# Varying a minibinder against a phage tail tube protein

The target is the phage major tail tube protein from Roseospira.

Target sequence: MATIAKKLKAFTLFVDGHGYAGRVDELTPPKLTIKAEEYRAGDMDAPLDIDMGQEKLSLEASVGEYDAALWRQWGLSEGHEVAVTLRGSQGHGLAEEPVLLAARGMVTEVDPGGWKPGDANTCKLTMTLAYYRAEIAGSEVIEIDVINGVRGIGGVDVLAARRRNLGLE

Starting minibinder: DKLKKKYAKKLKKAKNEKELVNIMSDFIEELIQEADKGVSPEELKKIFDELKSIFKEMYEKLEKQ

All structures and binding effects here come from computation, and none has been measured.

## 1. N22→I/P41→V

In silico, the N22→I/P41→V variant's affinity falls below that of the starting design. Binder N22, in helix 2, hydrogen-bonds to the backbone of target I34, while binder P41, in helix 3, rests against target L94, P98 and A137. Isoleucine's side chain cannot make that bond, and valine lacks proline's rigid ring. The variant has no reliable pose, and either substitution could be responsible.

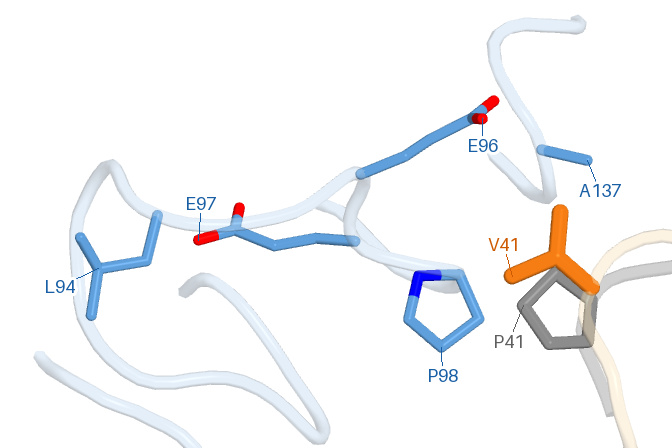
P41→V near target L94, P98 and A137, with the old side chain in gray, the new one in orange and target residues in blue. These views use one predicted model apiece and draw its polar contacts as dashes; only those that persist from model to model count as bonds in the text.

## 2. A35→V/F55→Y

A35→V/F55→Y on the target: a probable wash. In helix 2, alanine only grazes target Q90 and V99, whereas valine settles against V99. In helix 3, tyrosine keeps phenylalanine's contacts with target I153 and V156, adding G154 and a hydrogen bond to the I153 backbone. Losses elsewhere, including binder I32's contact with target L8, may offset these gains. The starting design stays.

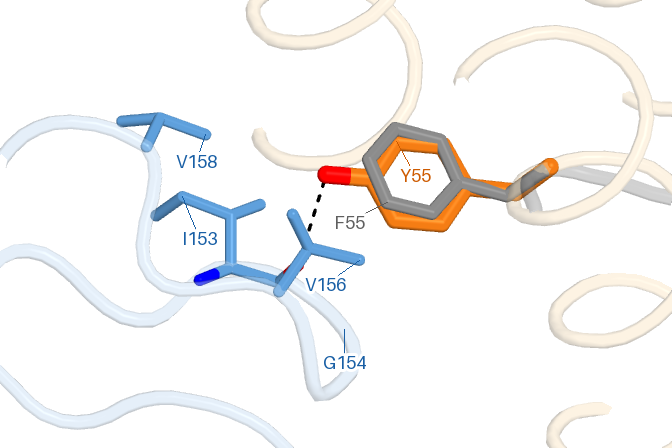
F55→Y with target I153, G154, V156 and V158.

## 3. M24→E

Looking at M24→E, the predicted binding verdict is strongly unfavorable. This helix 2 methionine lies against target I153. No dependable pose emerges with glutamate, but pressing a charge onto a hydrophobic side chain is likely to be costly.

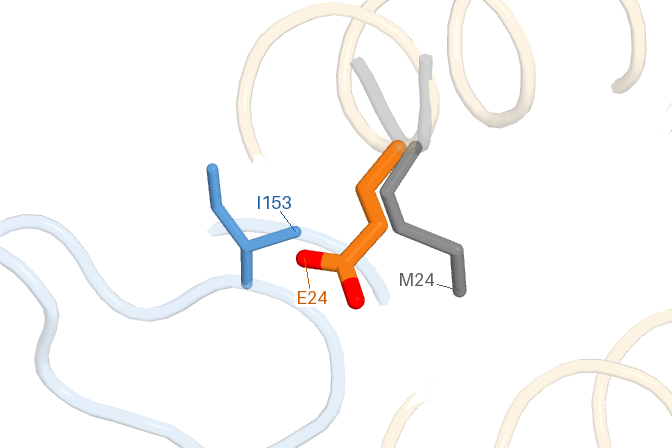
M24→E laid onto the earlier design's pose, beside target I153.

## 4. S25→P

As a variant of the running best, S25→P is predicted to be a much weaker binder. Serine sits within helix 2, against target L32. Proline lacks the backbone NH that a helix needs, so it may distort the binding surface, though the variant's placement is too uncertain to tell.

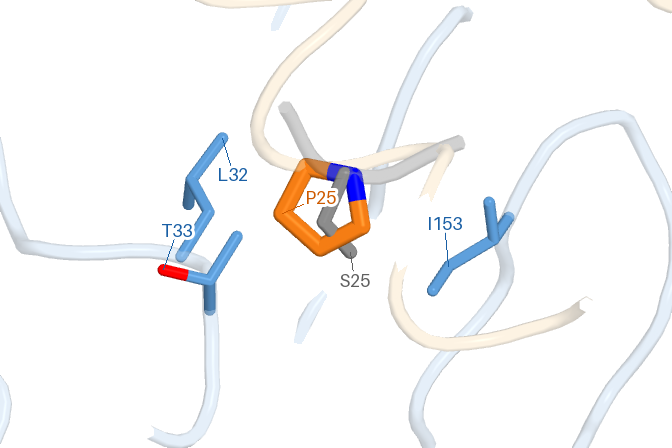
S25→P laid onto the earlier design's pose, near target L32, T33 and I153.

## 5. K18→I/K45→P

K18→I/K45→P is evaluated for its effect on binding, and the computed call is unfavorable. Binder K18, in helix 2, has no lasting target contact, while binder K45 hydrogen-bonds to target S139. Proline gives up that bond and could disrupt helix 3. That makes it a plausible suspect, but the pose is unreliable and the two effects cannot be separated.

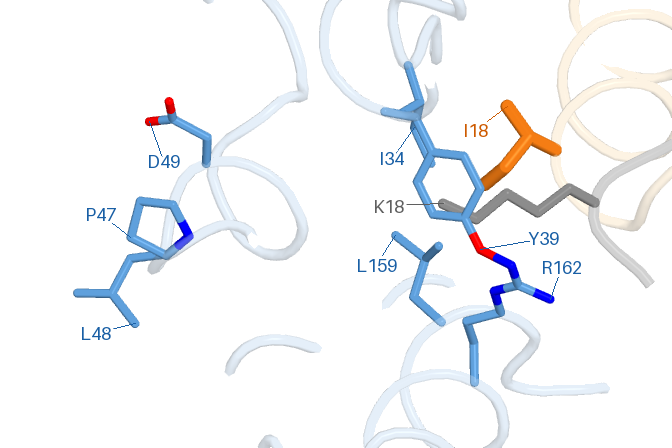
K18→I with target I34, D49 and R162 among its surroundings.

## 6. I28→M/E29→Q

Modelled binding under I28→M/E29→Q is impaired. In helix 2, I28 meets target V141 and I142, and E29 touches target L32 and hydrogen-bonds to its backbone. Methionine replaces a branched side chain with a flexible one, and glutamine removes a charge. Without a trustworthy pose, neither can be singled out.

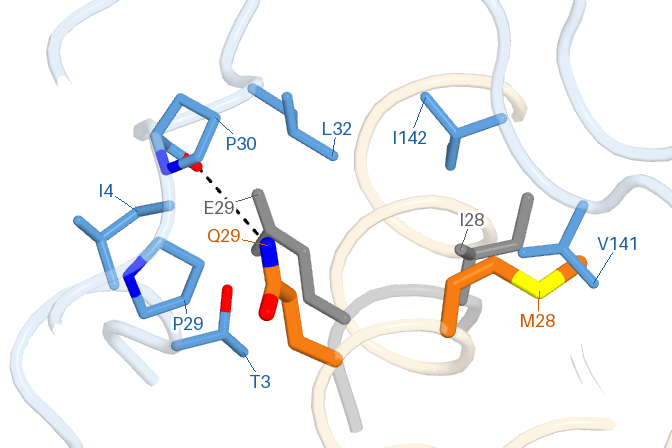
I28→M/E29→Q near target P29, L32, V141 and I142.

## 7. A35→F/F48→Y

In silico, the A35→F/F48→Y variant's affinity improves over the running best. Where alanine hardly reached the target, phenylalanine spreads across target F11, G88, S89, Q90 and V99, and its backbone hydrogen-bonds to Q90. In helix 3, Y48 keeps the contact with target V141 but loses G154. Filling the space at position 35 is a tempting explanation, though the gain belongs to the pair. Both substitutions carry forward.

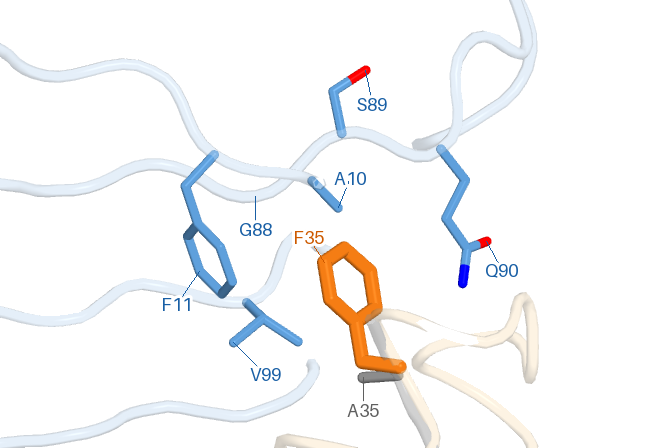
A35→F with target F11, G88, S89, Q90 and V99.

## 8. N22→L

N22→L on the target: probably no real change. Leucine still touches target T33 but gives up asparagine's contact and backbone hydrogen bond with target I34. That bond looks dispensable here, perhaps because binder Y48 gains one to the backbone of target E140. The running best keeps N22.

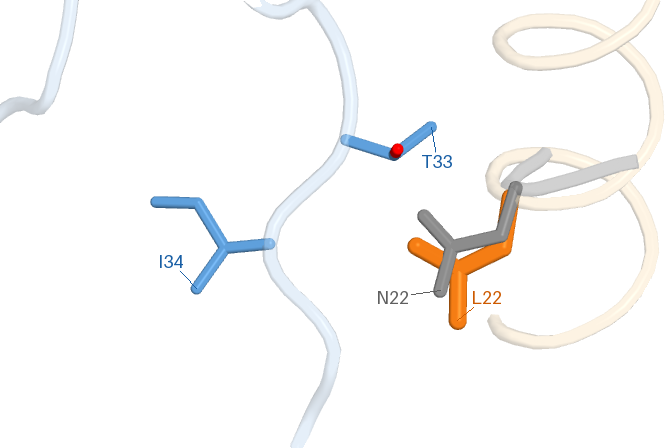
N22→L beside target T33 and I34.

## 9. E29→L

For E29→L, the predicted verdict is unfavorable. Leucine touches target P29 as well as L32, but loses glutamate's hydrogen bond to the L32 backbone. Binder I28 and F55 also let go of target I153. The exposed backbone of this target loop seems to suit a polar partner better.

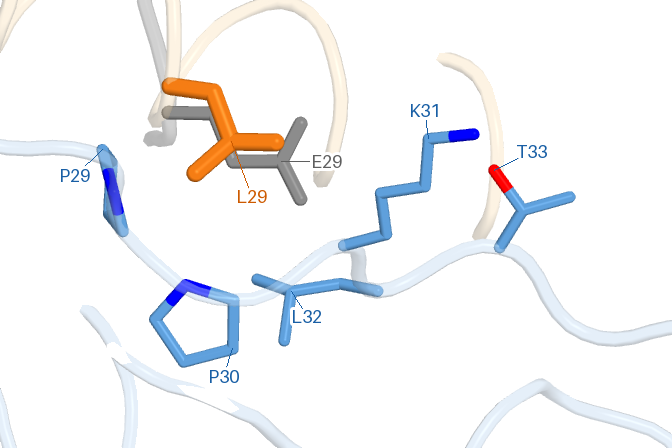
E29→L beside the target stretch from P29 to T33.

## 10. F35→R

F35→R is expected to bind far more weakly than the running best. Arginine finds no stable contact in place of the ring's broad footprint around target F11 and V99. The pose shifts, and binder V39 loses its backbone hydrogen bond to target Q90. A flexible, charged side chain appears ill suited to this largely nonpolar patch.

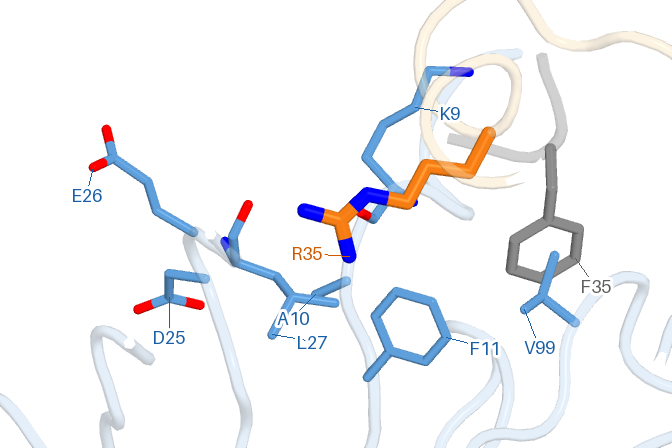
F35→R near target K9, A10, F11 and V99.

## 11. E63→K

The computed call on E63→K is strongly unfavorable. This glutamate, near the end of helix 3, has no persistent target contact, and the variant has no reliable pose, so contacts do not explain the result. Reversing the charge might disturb longer-range electrostatics, but that is a guess.

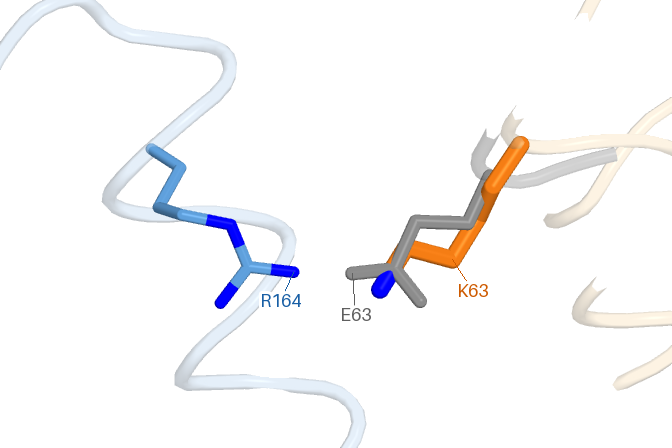
E63→K laid onto the earlier design's pose, with target R164.

## 12. L44→M

Predicted binding under L44→M is improved. From helix 3, leucine only brushes target I136, while methionine lies against both I136 and V99. Its longer reach probably fills this hydrophobic gap better. Binder P41 also picks up target V99, and binder D26 and E29 gain hydrogen bonds to target T33. M44 joins the running best.

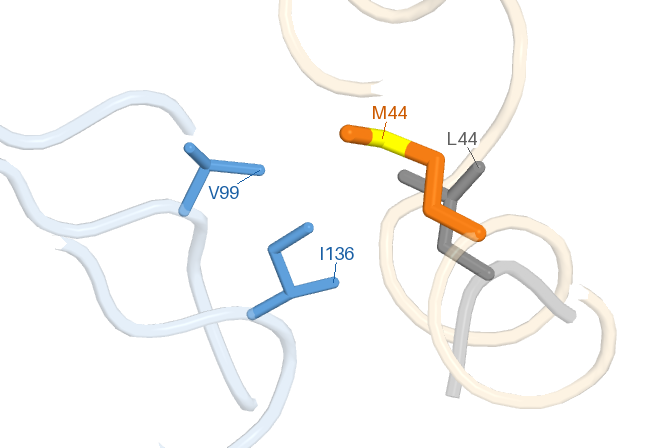
L44→M with target V99 and I136.

## 13. E29→Q

In silico, the E29→Q variant's affinity rises above the running best. Glutamate was hydrogen-bonding to the backbone of target L32 and T33. Glutamine bonds to the backbone of target P29 instead, and lies against P29 and K31. Its amide can donate a hydrogen bond to a carbonyl, which neither leucine nor charged glutamate can, and that may be its advantage.

Q29 is kept. The result casts suspicion on I28→M in variant 6, although the surrounding design has changed since then.

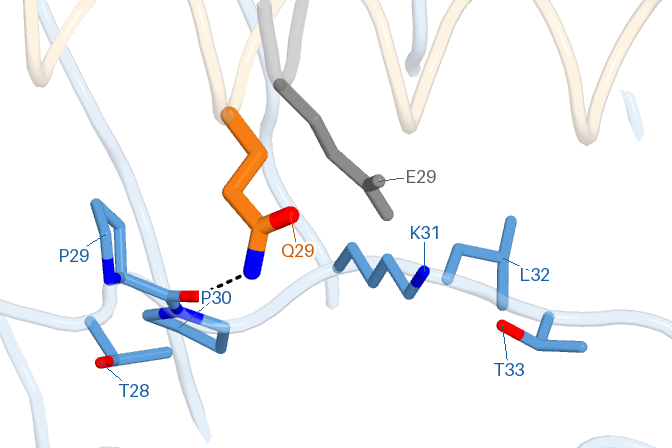
E29→Q beside the target stretch from T28 to T33.

## 14. V21→M

V21→M on the target: a probable large impairment. This helix 2 valine nestles among target L32, I34, I153 and V158. Methionine loses L32, while binder S25 loses its hydrogen bond to that residue's backbone and binder D26 its salt bridge to target K31. The longer side chain may be too big for a snug site.

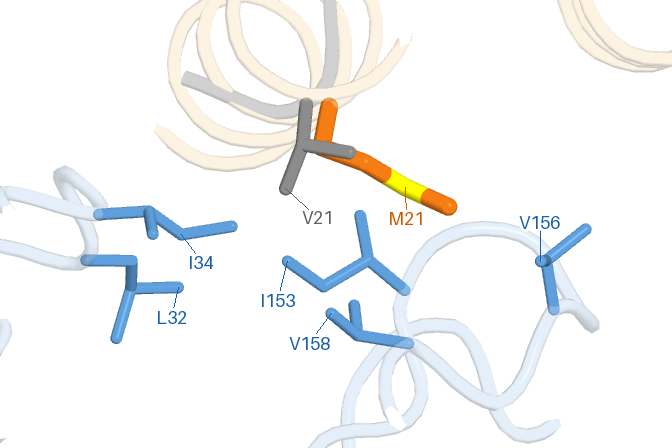
V21→M among target L32, I34, I153 and V158.

## 15. S25→Q

Looking at S25→Q, the modelled verdict is unfavorable. Like serine, glutamine touches target L32 and hydrogen-bonds to its backbone, and it also reaches target I153 and bonds to R151. However, binder V21 loses target I34 and I153, and the salt bridge from binder D26 disappears. The added bulk may disturb how helix 2 sits.

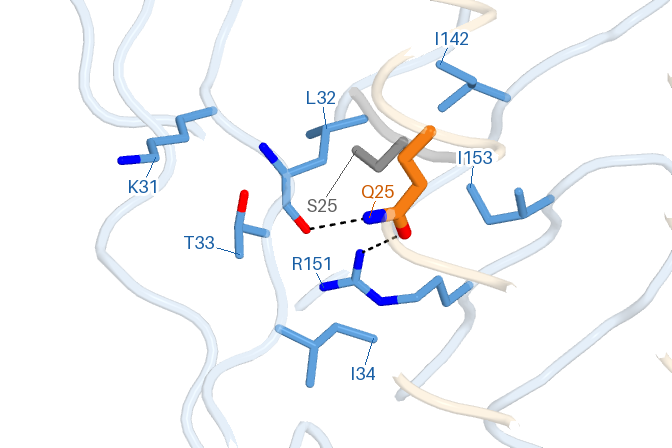
S25→Q with target L32, R151 and I153.

## 16. N16→T/S25→Q

N16→T/S25→Q is predicted to be a weaker binder than the running best. At position 16, in the loop before helix 2, neither side chain holds a target contact. Q25 again reaches target R151 and I153, and binder V21 again loses target I34 and I153. The likeliest reading is that threonine fails to make up for glutamine's cost.

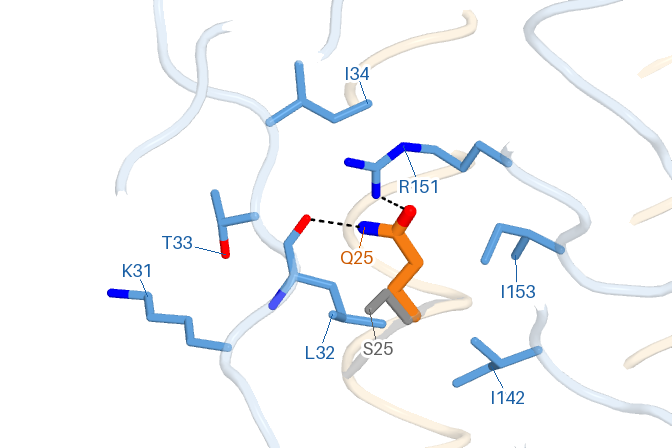
S25→Q, from the N16→T/S25→Q variant, near target L32, R151 and I153.

## 17. K18→I

When K18→I is evaluated alone, the computed call is favorable. In the running best, lysine touches target I34 but puts its positive charge near target R162. Isoleucine keeps I34 and adds target A36, D49 and D51, while binder N16 gains a hydrogen bond to D49. Less repulsion and closer packing probably both help.

I18 carries forward. K45→P now looks the likelier problem in variant 5, though that was an earlier background.

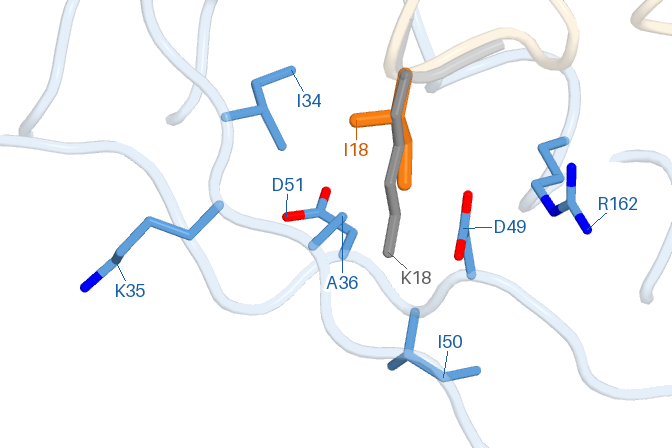
K18→I with target I34, A36, D49, D51 and R162.

## 18. V21→M

With I18 in place, predicted binding under V21→M is severely impaired. Methionine retains valine's contacts with target I34 and V158 and extends to I153 and V156, but binder Y59 loses target V158. As in variant 14, crowding is a plausible cause, despite the wider reach.

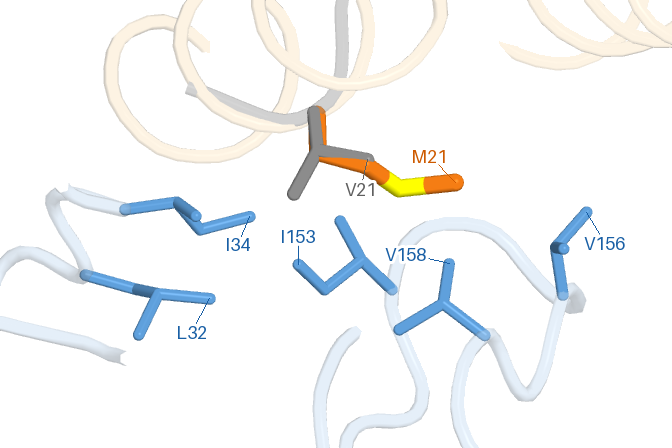
V21→M among target I34, I153, V156 and V158.

## 19. S25→Q

In silico, S25→Q on the I18 background lowers affinity sharply. Glutamine keeps serine's interactions with target L32 and adds R151 and I153 as before. This time binder N16 loses its bond to target D49, binder I32 loses target F11, and binder F35 trades target K9 for V99. Extra bulk here again seems to unsettle other parts of the interface.

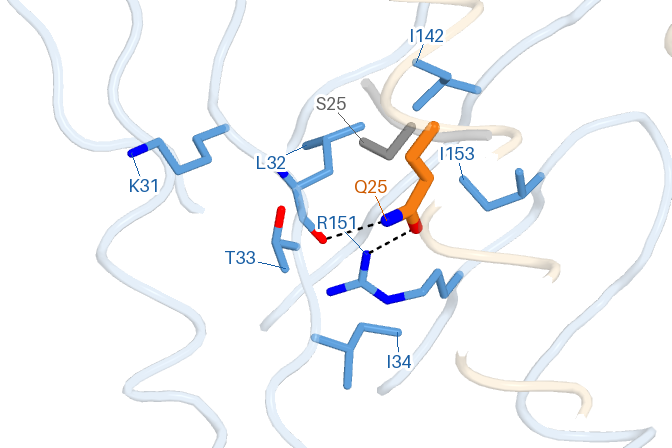
S25→Q near target K31, L32, R151 and I153.

## The overall best design

The best design comes from variant 17 and carries K18→I/E29→Q/A35→F/L44→M/F48→Y. It is predicted to bind far better than the start, and its interface is modelled with confidence.

Final sequence: DKLKKKYAKKLKKAKNEIELVNIMSDFIQELIQEFDKGVSPEEMKKIYDELKSIFKEMYEKLEKQ

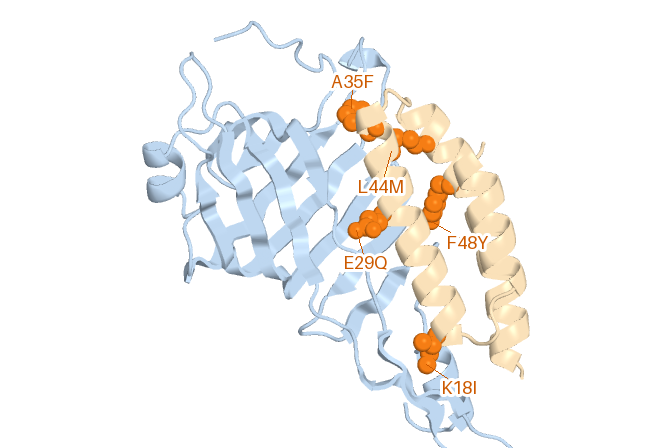
The whole final complex, with the target in pale blue, the binder in pale orange and side chains that differ from the start as orange spheres.

## What this target wants

The predictions favor a largely hydrophobic face built from helices 2 and 3. At one end, they favor a nonpolar side chain like binder I18 against target I34 and A36. At the other, they favor an aromatic F35 by target F11 and Q90, though it arrived together with Y48, and the reach of M44 toward target V99 and I136. In between, binder M24 and I28 cover target I153, V141 and I142, while the rings of binder Y48, F55 and Y59 line the target surface from V141 to V158.

Along the target stretch from P29 to I34, the models prefer side chains that hydrogen-bond to backbone, notably a small serine at binder position 25 and a neutral glutamine at 29. Position 22 also tolerates leucine. Position 21 does better with compact valine than with methionine.

The predictions argue against extra bulk at binder positions 21 and 25, even when it adds contacts, and against glutamate at 24, leucine at 29, arginine at 35 and proline within the binding helices. They also favor keeping binder E63, for reasons the contacts leave unexplained.